How can a binder cover a row of greasy side chains while also satisfying the polar groups among them? That is the problem posed by this site on the addiction module toxin RelE from Paenibacillus. A helical surface mixes leucines and isoleucines with serine and glutamine, and beside it a strand runs into another helix. The binder is a nanobody, numbered sequentially along its chain and not by an antibody scheme.

Target sequence: MQRIFIMTAQFDKKFASLDLYDTDLKALQNDLLTSPSKGDVIQGTGGLRKLRYAREGRGKSGDARILYLDMPSQSKIILIAVFGKNEQSNLTQQEKNILKSLVAQLKSIYL

Starting nanobody: EVQLVESGGGVVQPGGSLRLSCVASRITSSFDLMAWYRQTPGNQRDWLATIVALNIELYADSVKGRFTVSRDNAKNTVYLQMNSLRPEDTALYYCRDGSRDYWGQGTLVTVSS

Predicted starting complex, target first:
């Protein structure tokens, strides 16, 4: 299975700020290539998924939540956002509505 | 009625910079999702960059690293900073309110020596 990964600028910046490095990114990408549907669908977002990433052997630190969109028809996975374990418990309804609009635009752009 | 107004276009030499502005005509703007596009004659509008209220930015490969989208909520304005301009960046540049599918009338950028 092949996918081209697209990262938002904020994903790249936030991923680094959580002390996650290129080896973590490669591990995440390999995990998603193996099972693109692994993350739970977030209702009200038009198909975004949330996946837990944890660096092996890191215990509680190094946990992150990855927001992504799988676009199998275009062979793309878009890494939208990343949150630390302690930063976000749930998206608000307003945030879900904004993300739904973004997902619709991304589907239009990459069709 | 909301009207988007682009400005800041002009003539610039290759390698130069321009900053485009897009402002809503009314304060009740839905600046939650804003995008920049460009169009050359006889072609479709090409997507360039998107910014959303969650501080998420996306860029087309052709402009990544050269263009930066930003917003100023106090001014209801979205900006496109264009650096390292090339002759192929010559186009009519539009902003779009993706939440309401509104478009501006465009601002012309010409990159020429």
């Amino acid at each position: 299975m092949q996918r081209i990964f697209i990262m938002t600028a904020q994903f790249d910046k936030k991923f680094a700020s959580l002390d996650l490095y290129d080896t973590d990114l490669k591990a995440l990408q390999n995990d998603l290539l193996t099972s693109p549907s692994k993350g739970d669908v977030i209702q009200g977002t038009g198909g975004l998924r949330k996946l837990r990433y944890a660096r092996e052997g890191r215990g509680k630190s190094g946990d992150a939540r990855i927001l992504y969109l799988d676009m199998p028809s275009q062979s793309k996975i878009i890494l939208i956002a990343v949150f630390g374990k302690n930063e976000q418990s749930n998206l608000t309804q307003q945030e879900k509505n904004i993300l739904k609009s973004l997902v619709a635009q991304l589907k239009s752009i990459y069709l | 009625e909301v009207q988007l107004v682009e400005s800041g276009g002009g003539v610039v030499q290759p390698g130069g910079s321009l900053r485009l502005s897009c402002v809503a005509s009314r304060i009740t703007s839905s600046f939650d999702l804003m995008a920049w596009y460009r169009q050359t004659p006889g072609n479709q509008r090409d997507w360039l960059a998107t910014i959303v209220a969650l501080n998420i930015e996306l860029y087309a490969d052709s402009v990544k690293g050269r263009f930066t989208v930003s917003r100023d909520n106090a001014k209801n304005t979205v900006y496109l900073q264009m650096n390292s301009l090339r002759p192929e960046d010559t186009a009519l540049y539009y902003c779009r309110d993706g939440s309401r599918d509104y478009w501006g009338q465009g601002t012309l950028v010409t990159v020429s020596s």

At the start, the binder's CDR1 and CDR2 loops and framework Trp47 lie against the target's helical stretch from Glu95 to Ile109, while CDR2 also reaches target Thr8, Ala9 and Gln10. Each mutant is made from, and compared with, the working design, meaning the best so far. All structures and binding changes here are computed, and none has been checked by measurement.

Is binding to the target preserved in the L33Q mutant?

Prediction: No, it is reduced. Binder Leu33, in CDR1, rests against target Ser101 and Leu102, whereas the glutamine mutant cannot be placed reliably. A flexible amide is probably a poor substitute for that nonpolar contact.

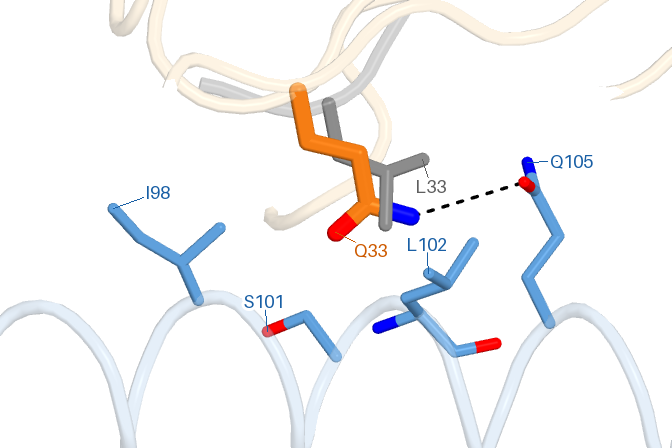
L33Q beside target Ile98, Ser101, Leu102 and Gln105, with the old side chain gray, the new one orange and target residues blue. In every panel, a dashed line is a polar contact in that particular model; the text goes by what most predictions agree on, which may be fewer bonds.

If the binder carried N55Y, would its binding get stronger?

Prediction: No, it would weaken instead. Asn55 in the binder's CDR2 makes a hydrogen bond, involving backbone, with target Gln10. With tyrosine the binding geometry becomes uncertain, perhaps because the loop accommodates a small asparagine more easily than a large ring.

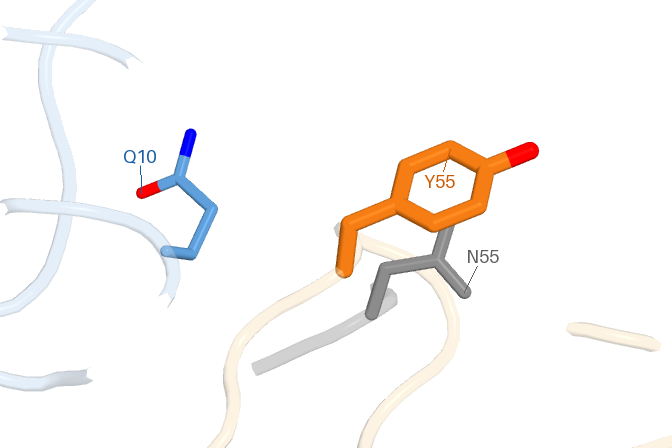
N55Y beside target Gln10.

Weaker or stronger: the binder with L54G?

Prediction: Weaker. Binder Leu54, in CDR2, lies against Glu95, Ile98 and Leu99 on the target helix. Glycine has no side chain to cover this patch and also loosens the backbone, and either effect could explain why no dependable complex emerges.

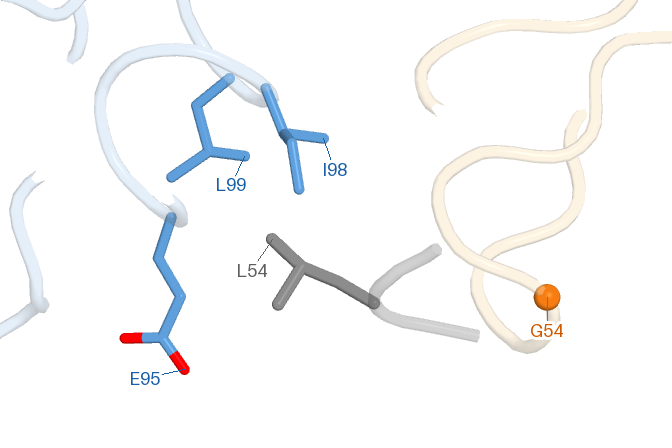
L54G laid onto the earlier design's pose, with target Glu95, Ile98 and Leu99.

Does binding survive the L58E edit intact?

Prediction: No, it is reduced. Binder Leu58, in CDR2, bridges Thr8 on the target strand and Leu106 on the helix. The mutant has no convincing fit, plausibly because glutamate brings a charge into a largely nonpolar spot.

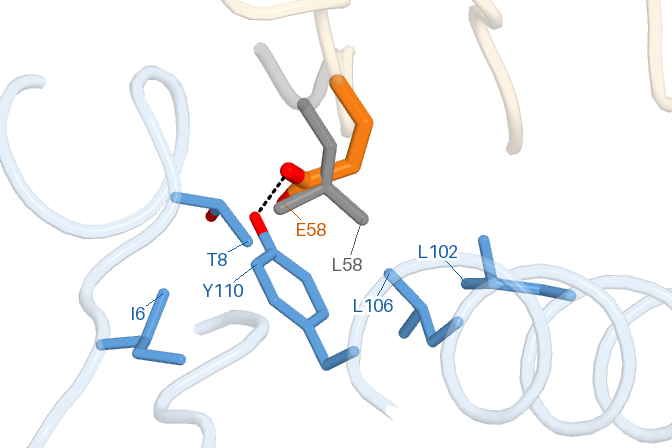
L58E among target Ile6, Thr8, Leu102, Leu106 and Tyr110.

Would E57H make the binder hold on more tightly?

Prediction: No, binding would stay about the same. Binder Glu57, in CDR2, shares a main-chain hydrogen bond with target Ala9, while histidine only grazes target Thr8, Ala9 and Gln10. The contacts do not explain why losing the bond costs so little. Glu57 stays.

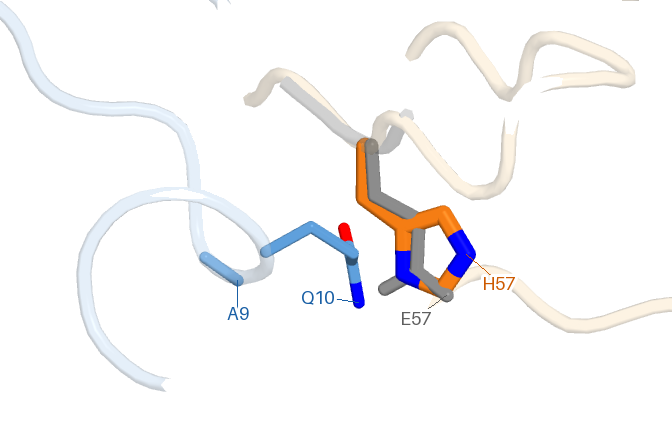
E57H beside target Ala9 and Gln10.

Weaker or stronger: the binder with L58G?

Prediction: Weaker. The edit deletes the binder side chain that touches target Thr8 and Leu106, and leaves the binder's placement in doubt. Since glycine adds no charge, this suggests that the position needs some nonpolar bulk.

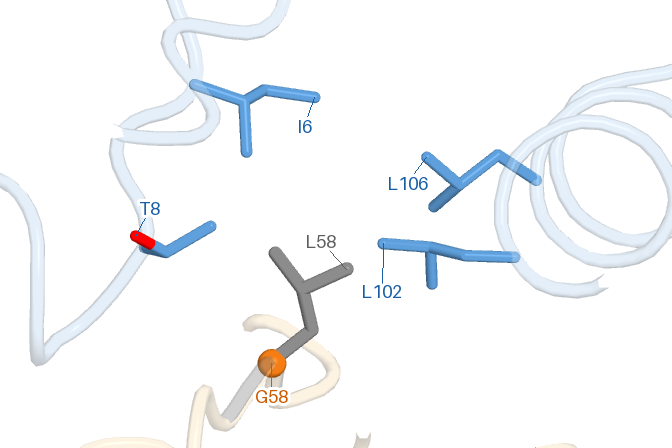
L58G laid onto the earlier design's pose, with target Ile6, Thr8, Leu102 and Leu106.

Is binding preserved in the F31L mutant?

Prediction: Preserved and improved. Neither phenylalanine nor leucine at this CDR1 position touches the target consistently, and elsewhere binder Leu54 loses its contact with target Ile98. The contacts do not account for the gain, though an effect on loop shape is possible. F31L enters the working design.

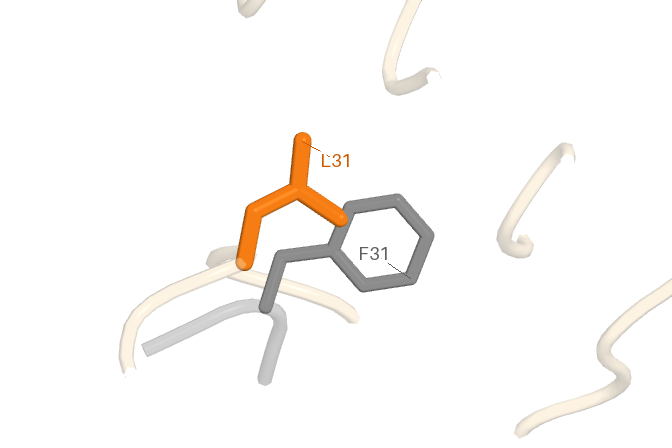
F31L, with no target residue near enough to be drawn.

If the binder carried G98V, would its binding get stronger?

Prediction: Yes, it would. Gly98 in the binder's CDR3 hardly reaches target Gln105, but valine sits against it. Binder Tyr37, in the framework, gains a hydrogen bond to the same glutamine, and binder Thr50 packs against it too. The added bulk may help hold the amide among its partners. G98V is carried forward.

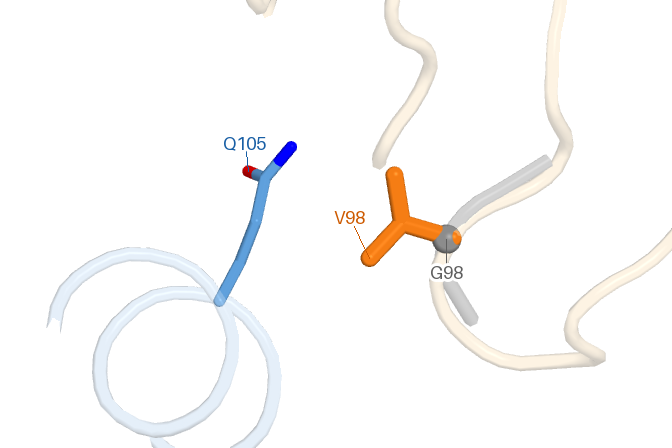
G98V beside target Gln105.

Weaker or stronger: the binder with E57T?

Prediction: Weaker. The main-chain bond between binder Glu57 and target Ala9 gives way to a backbone hydrogen bond with target Gln10. Threonine branches close to the backbone, which may shift how this segment meets the target.

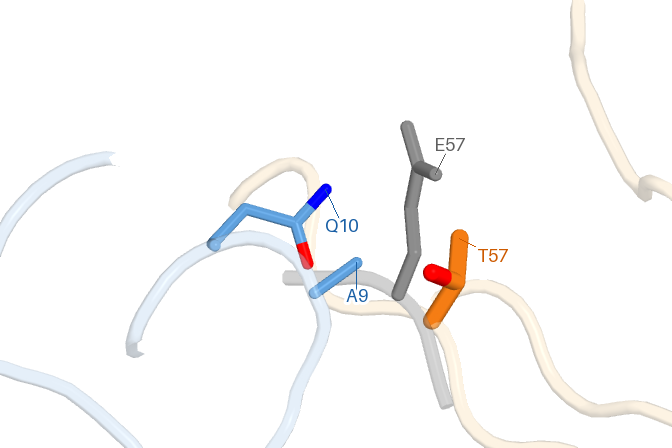
E57T beside target Ala9 and Gln10.

Is binding to the target preserved with L33H?

Prediction: Preserved and improved. Binder His33 keeps leucine's contacts with target Ser101 and Leu102, adds one with Gln105, and hydrogen bonds to both Ser101 and Gln105. A compact ring with polar nitrogens seems to suit this mixed surface, offering a firm packing face that the glutamine tried earlier lacks. Elsewhere, binder Val52 gains contact with target Ile98, and binder Leu58 loses target Leu106. L33H joins the working design.

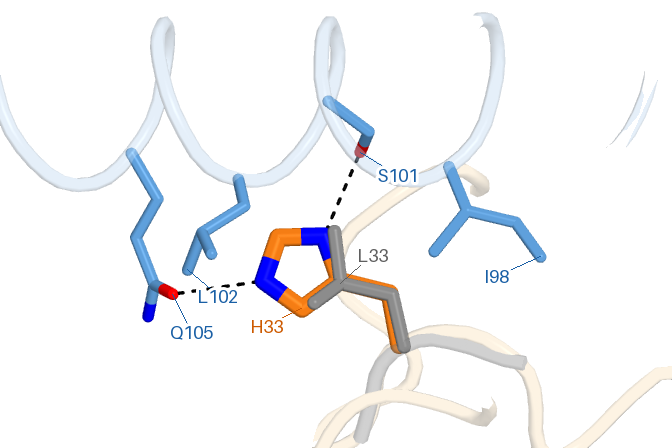
L33H beside target Ile98, Ser101, Leu102 and Gln105.

If the binder now carried H33A, would binding get stronger?

Prediction: No, it would weaken greatly. Alanine only brushes target Ser101, giving up the ring's hydrogen bonds and packing. Binder Ala53 now meets target Ile98 and binder Ser99 bonds to target Ser101, but these additions evidently do not compensate.

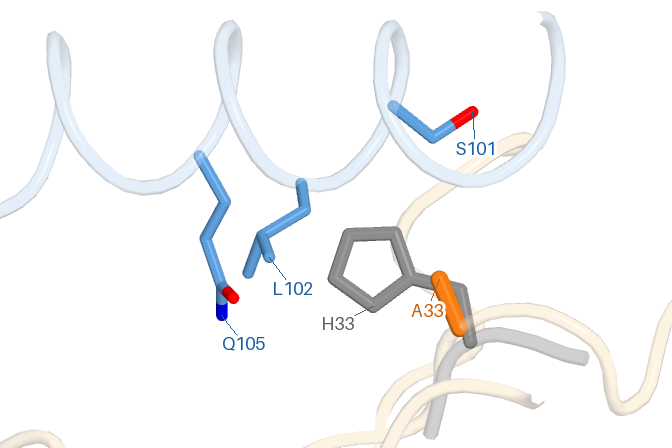
H33A beside target Ser101, Leu102 and Gln105.

Weaker or stronger: the binder with S99T?

Prediction: Neither. Binder Ser99, in CDR3, makes only glancing contact with target Ser101, and threonine forms a hydrogen bond to it. Such a bond may do little more than replace one to water. The working design keeps Ser99.

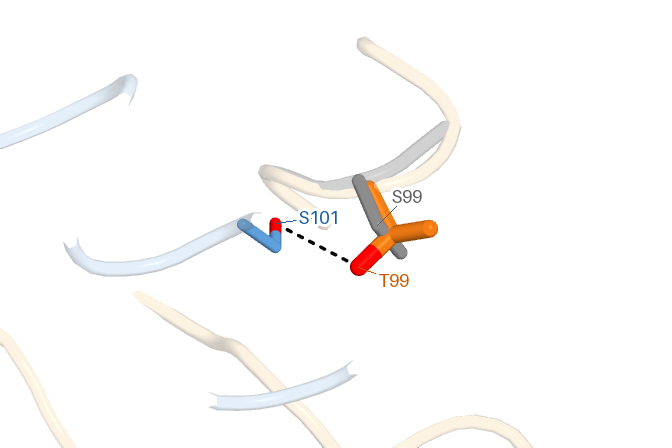
S99T beside target Ser101.

Is binding maintained in the L58Y mutant?

Prediction: No, it is reduced. Binder Leu58 now packs only against target Thr8. Tyrosine keeps that contact, reaches target Leu102 and Leu106, and hydrogen bonds to target Gln105, but binder Tyr37 loses its own bond to that glutamine. The larger ring may disturb a good arrangement even while adding contacts.

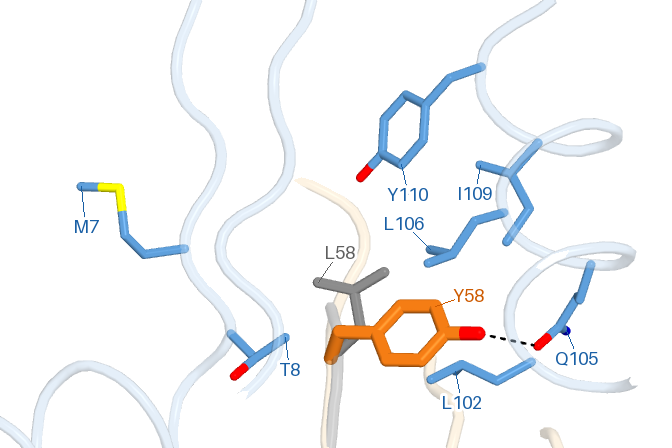
L58Y among target residues including Thr8, Leu102, Gln105 and Leu106.

Would the E57P edit strengthen binding?

Prediction: No, it would weaken it. Proline loses the main-chain bond to target Ala9 and only skims target Thr8, Ala9 and Gln10, although binder Leu58 gains contact with target Leu102. Histidine loses the same bond in the starting design without clear harm, so proline's constrained backbone may be part of the cost.

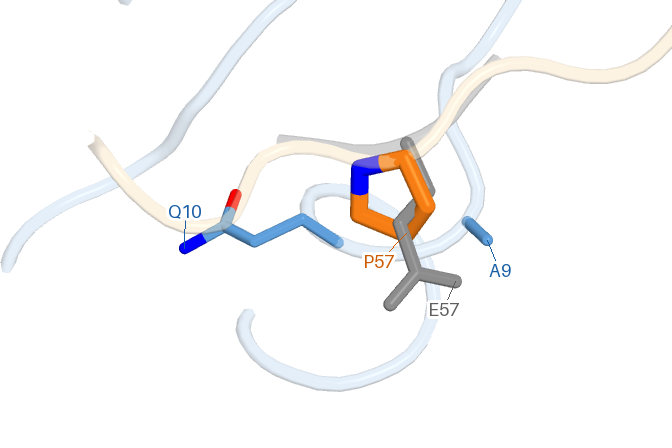
E57P beside target Ala9 and Gln10.

Weaker or stronger: the binder with E57V?

Prediction: Much weaker. Valine keeps glutamate's main-chain bond to target Ala9, so the contacts leave the drop unexplained. Like threonine, valine branches next to the backbone, and it also lacks a polar group; both features could matter.

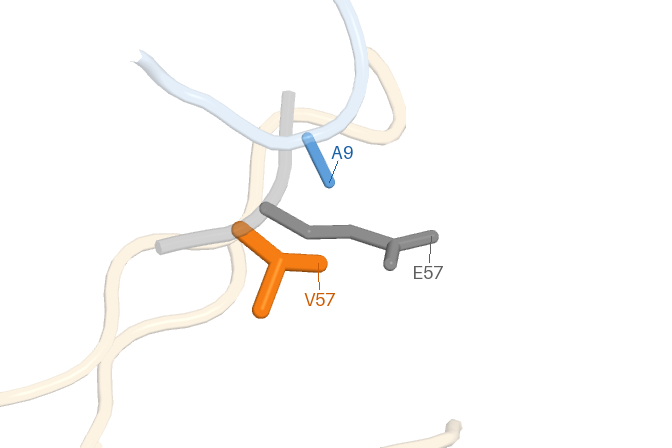
E57V beside target Ala9.

Is binding preserved in the S99G mutant?

Prediction: Yes, essentially preserved. Serine and glycine alike make only marginal contact with target Ser101, suggesting that this binder side chain contributes little. The edit is not carried forward.

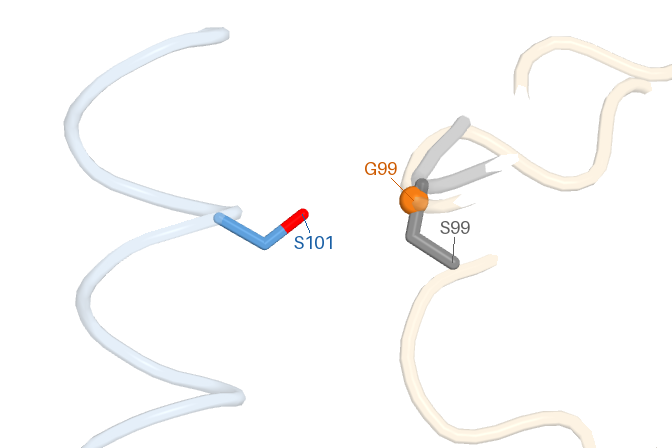
S99G beside target Ser101.

If the binder carried E57F, would its binding get stronger?

Prediction: No, it would weaken sharply. Where binder Glu57 pairs with the backbone of target Ala9, the phenylalanine mutant finds no trustworthy arrangement. Together with valine, this hints that nonpolar side chains suit the position poorly.

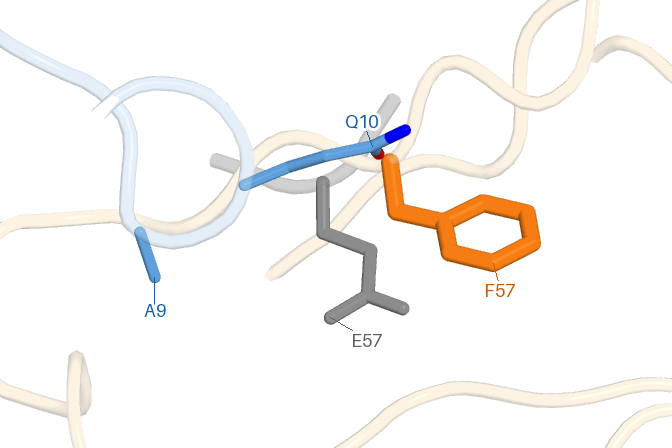
E57F beside target Ala9 and Gln10.

Weaker or stronger: the binder with H33R?

Prediction: Much weaker. Binder His33 fits against target Ser101, Leu102 and Gln105, but with arginine the complex cannot be modelled with confidence. Arginine can donate hydrogen bonds too, yet its length and charge probably do not suit the space.

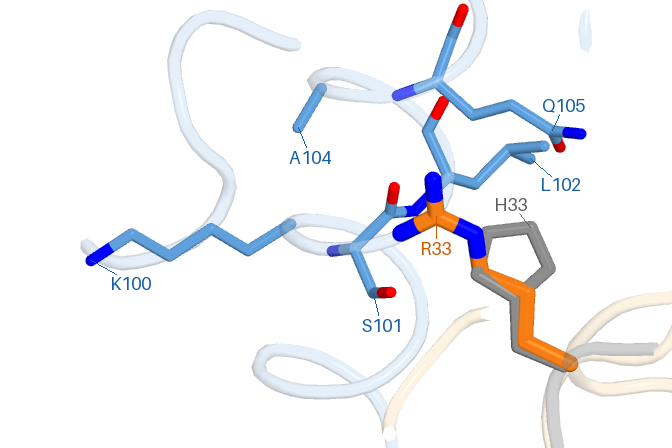
H33R laid onto the earlier design's pose, with target Lys100, Ser101, Leu102, Ala104 and Gln105.

Does the L58V mutant retain binding?

Prediction: Yes, it is essentially unchanged. Binder Leu58 leans on target Thr8, whereas valine leans on target Leu106, and binder Ile56 gains contact with target Gln10. The trade appears even, and Leu58 stays.

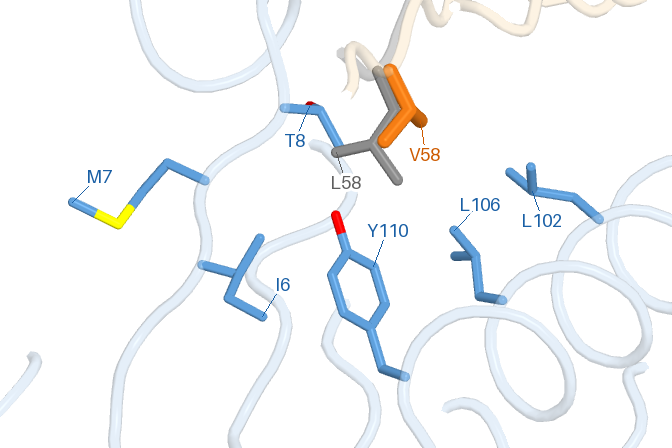
L58V among target residues including Ile6, Thr8, Leu102 and Leu106.

The best design overall carries F31L/L33H/G98V. It is predicted to bind far better than the starting nanobody, and its interface is modelled with confidence.

Final sequence: EVQLVESGGGVVQPGGSLRLSCVASRITSSLDHMAWYRQTPGNQRDWLATIVALNIELYADSVKGRFTVSRDNAKNTVYLQMNSLRPEDTALYYCRDVSRDYWGQGTLVTVSS

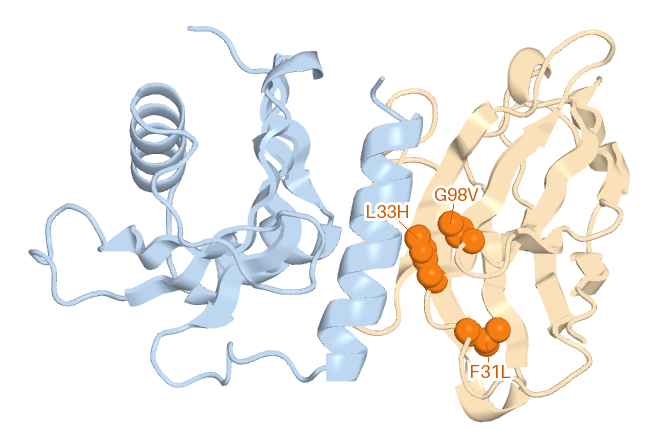
The whole final complex, with the target pale blue, the binder pale orange and the side chains changed by F31L/L33H/G98V as orange spheres.

What does this target want from a binder? The predictions favor surrounding target Gln105 with both packing and hydrogen bonds. Binder His33, Tyr37 and Thr50 bond to it, and binder Val98 supplies bulk that glycine lacks. At binder position 33, histidine does best, apparently because it serves target Ser101 and Gln105 while covering Leu102. Leucine is less effective, and glutamine, alanine and arginine are to be avoided.

Around that polar centre, the predictions favor nonpolar cover. Binder Leu54 lies against target Glu95 and Leu99 and should not be cut to glycine. Binder position 58 prefers a medium aliphatic side chain, leucine or valine, to glutamate, glycine or tyrosine. Binder Asp32, Trp47, Val52 and Ile56 also pack against the target in the model, though no edit tests them.

Near target Ala9 and Gln10, the predictions favor keeping binder Glu57. Histidine is tolerated in the starting design, but threonine and proline do worse in later ones, and valine and phenylalanine far worse. Elsewhere in the binder, asparagine is preferred to tyrosine at 55, leucine is preferred to phenylalanine at 31 without any steady contact, and position 99 accepts serine, threonine or glycine. Added contacts alone do not ensure better predicted binding, particularly when they come at the expense of an existing bond to target Gln105.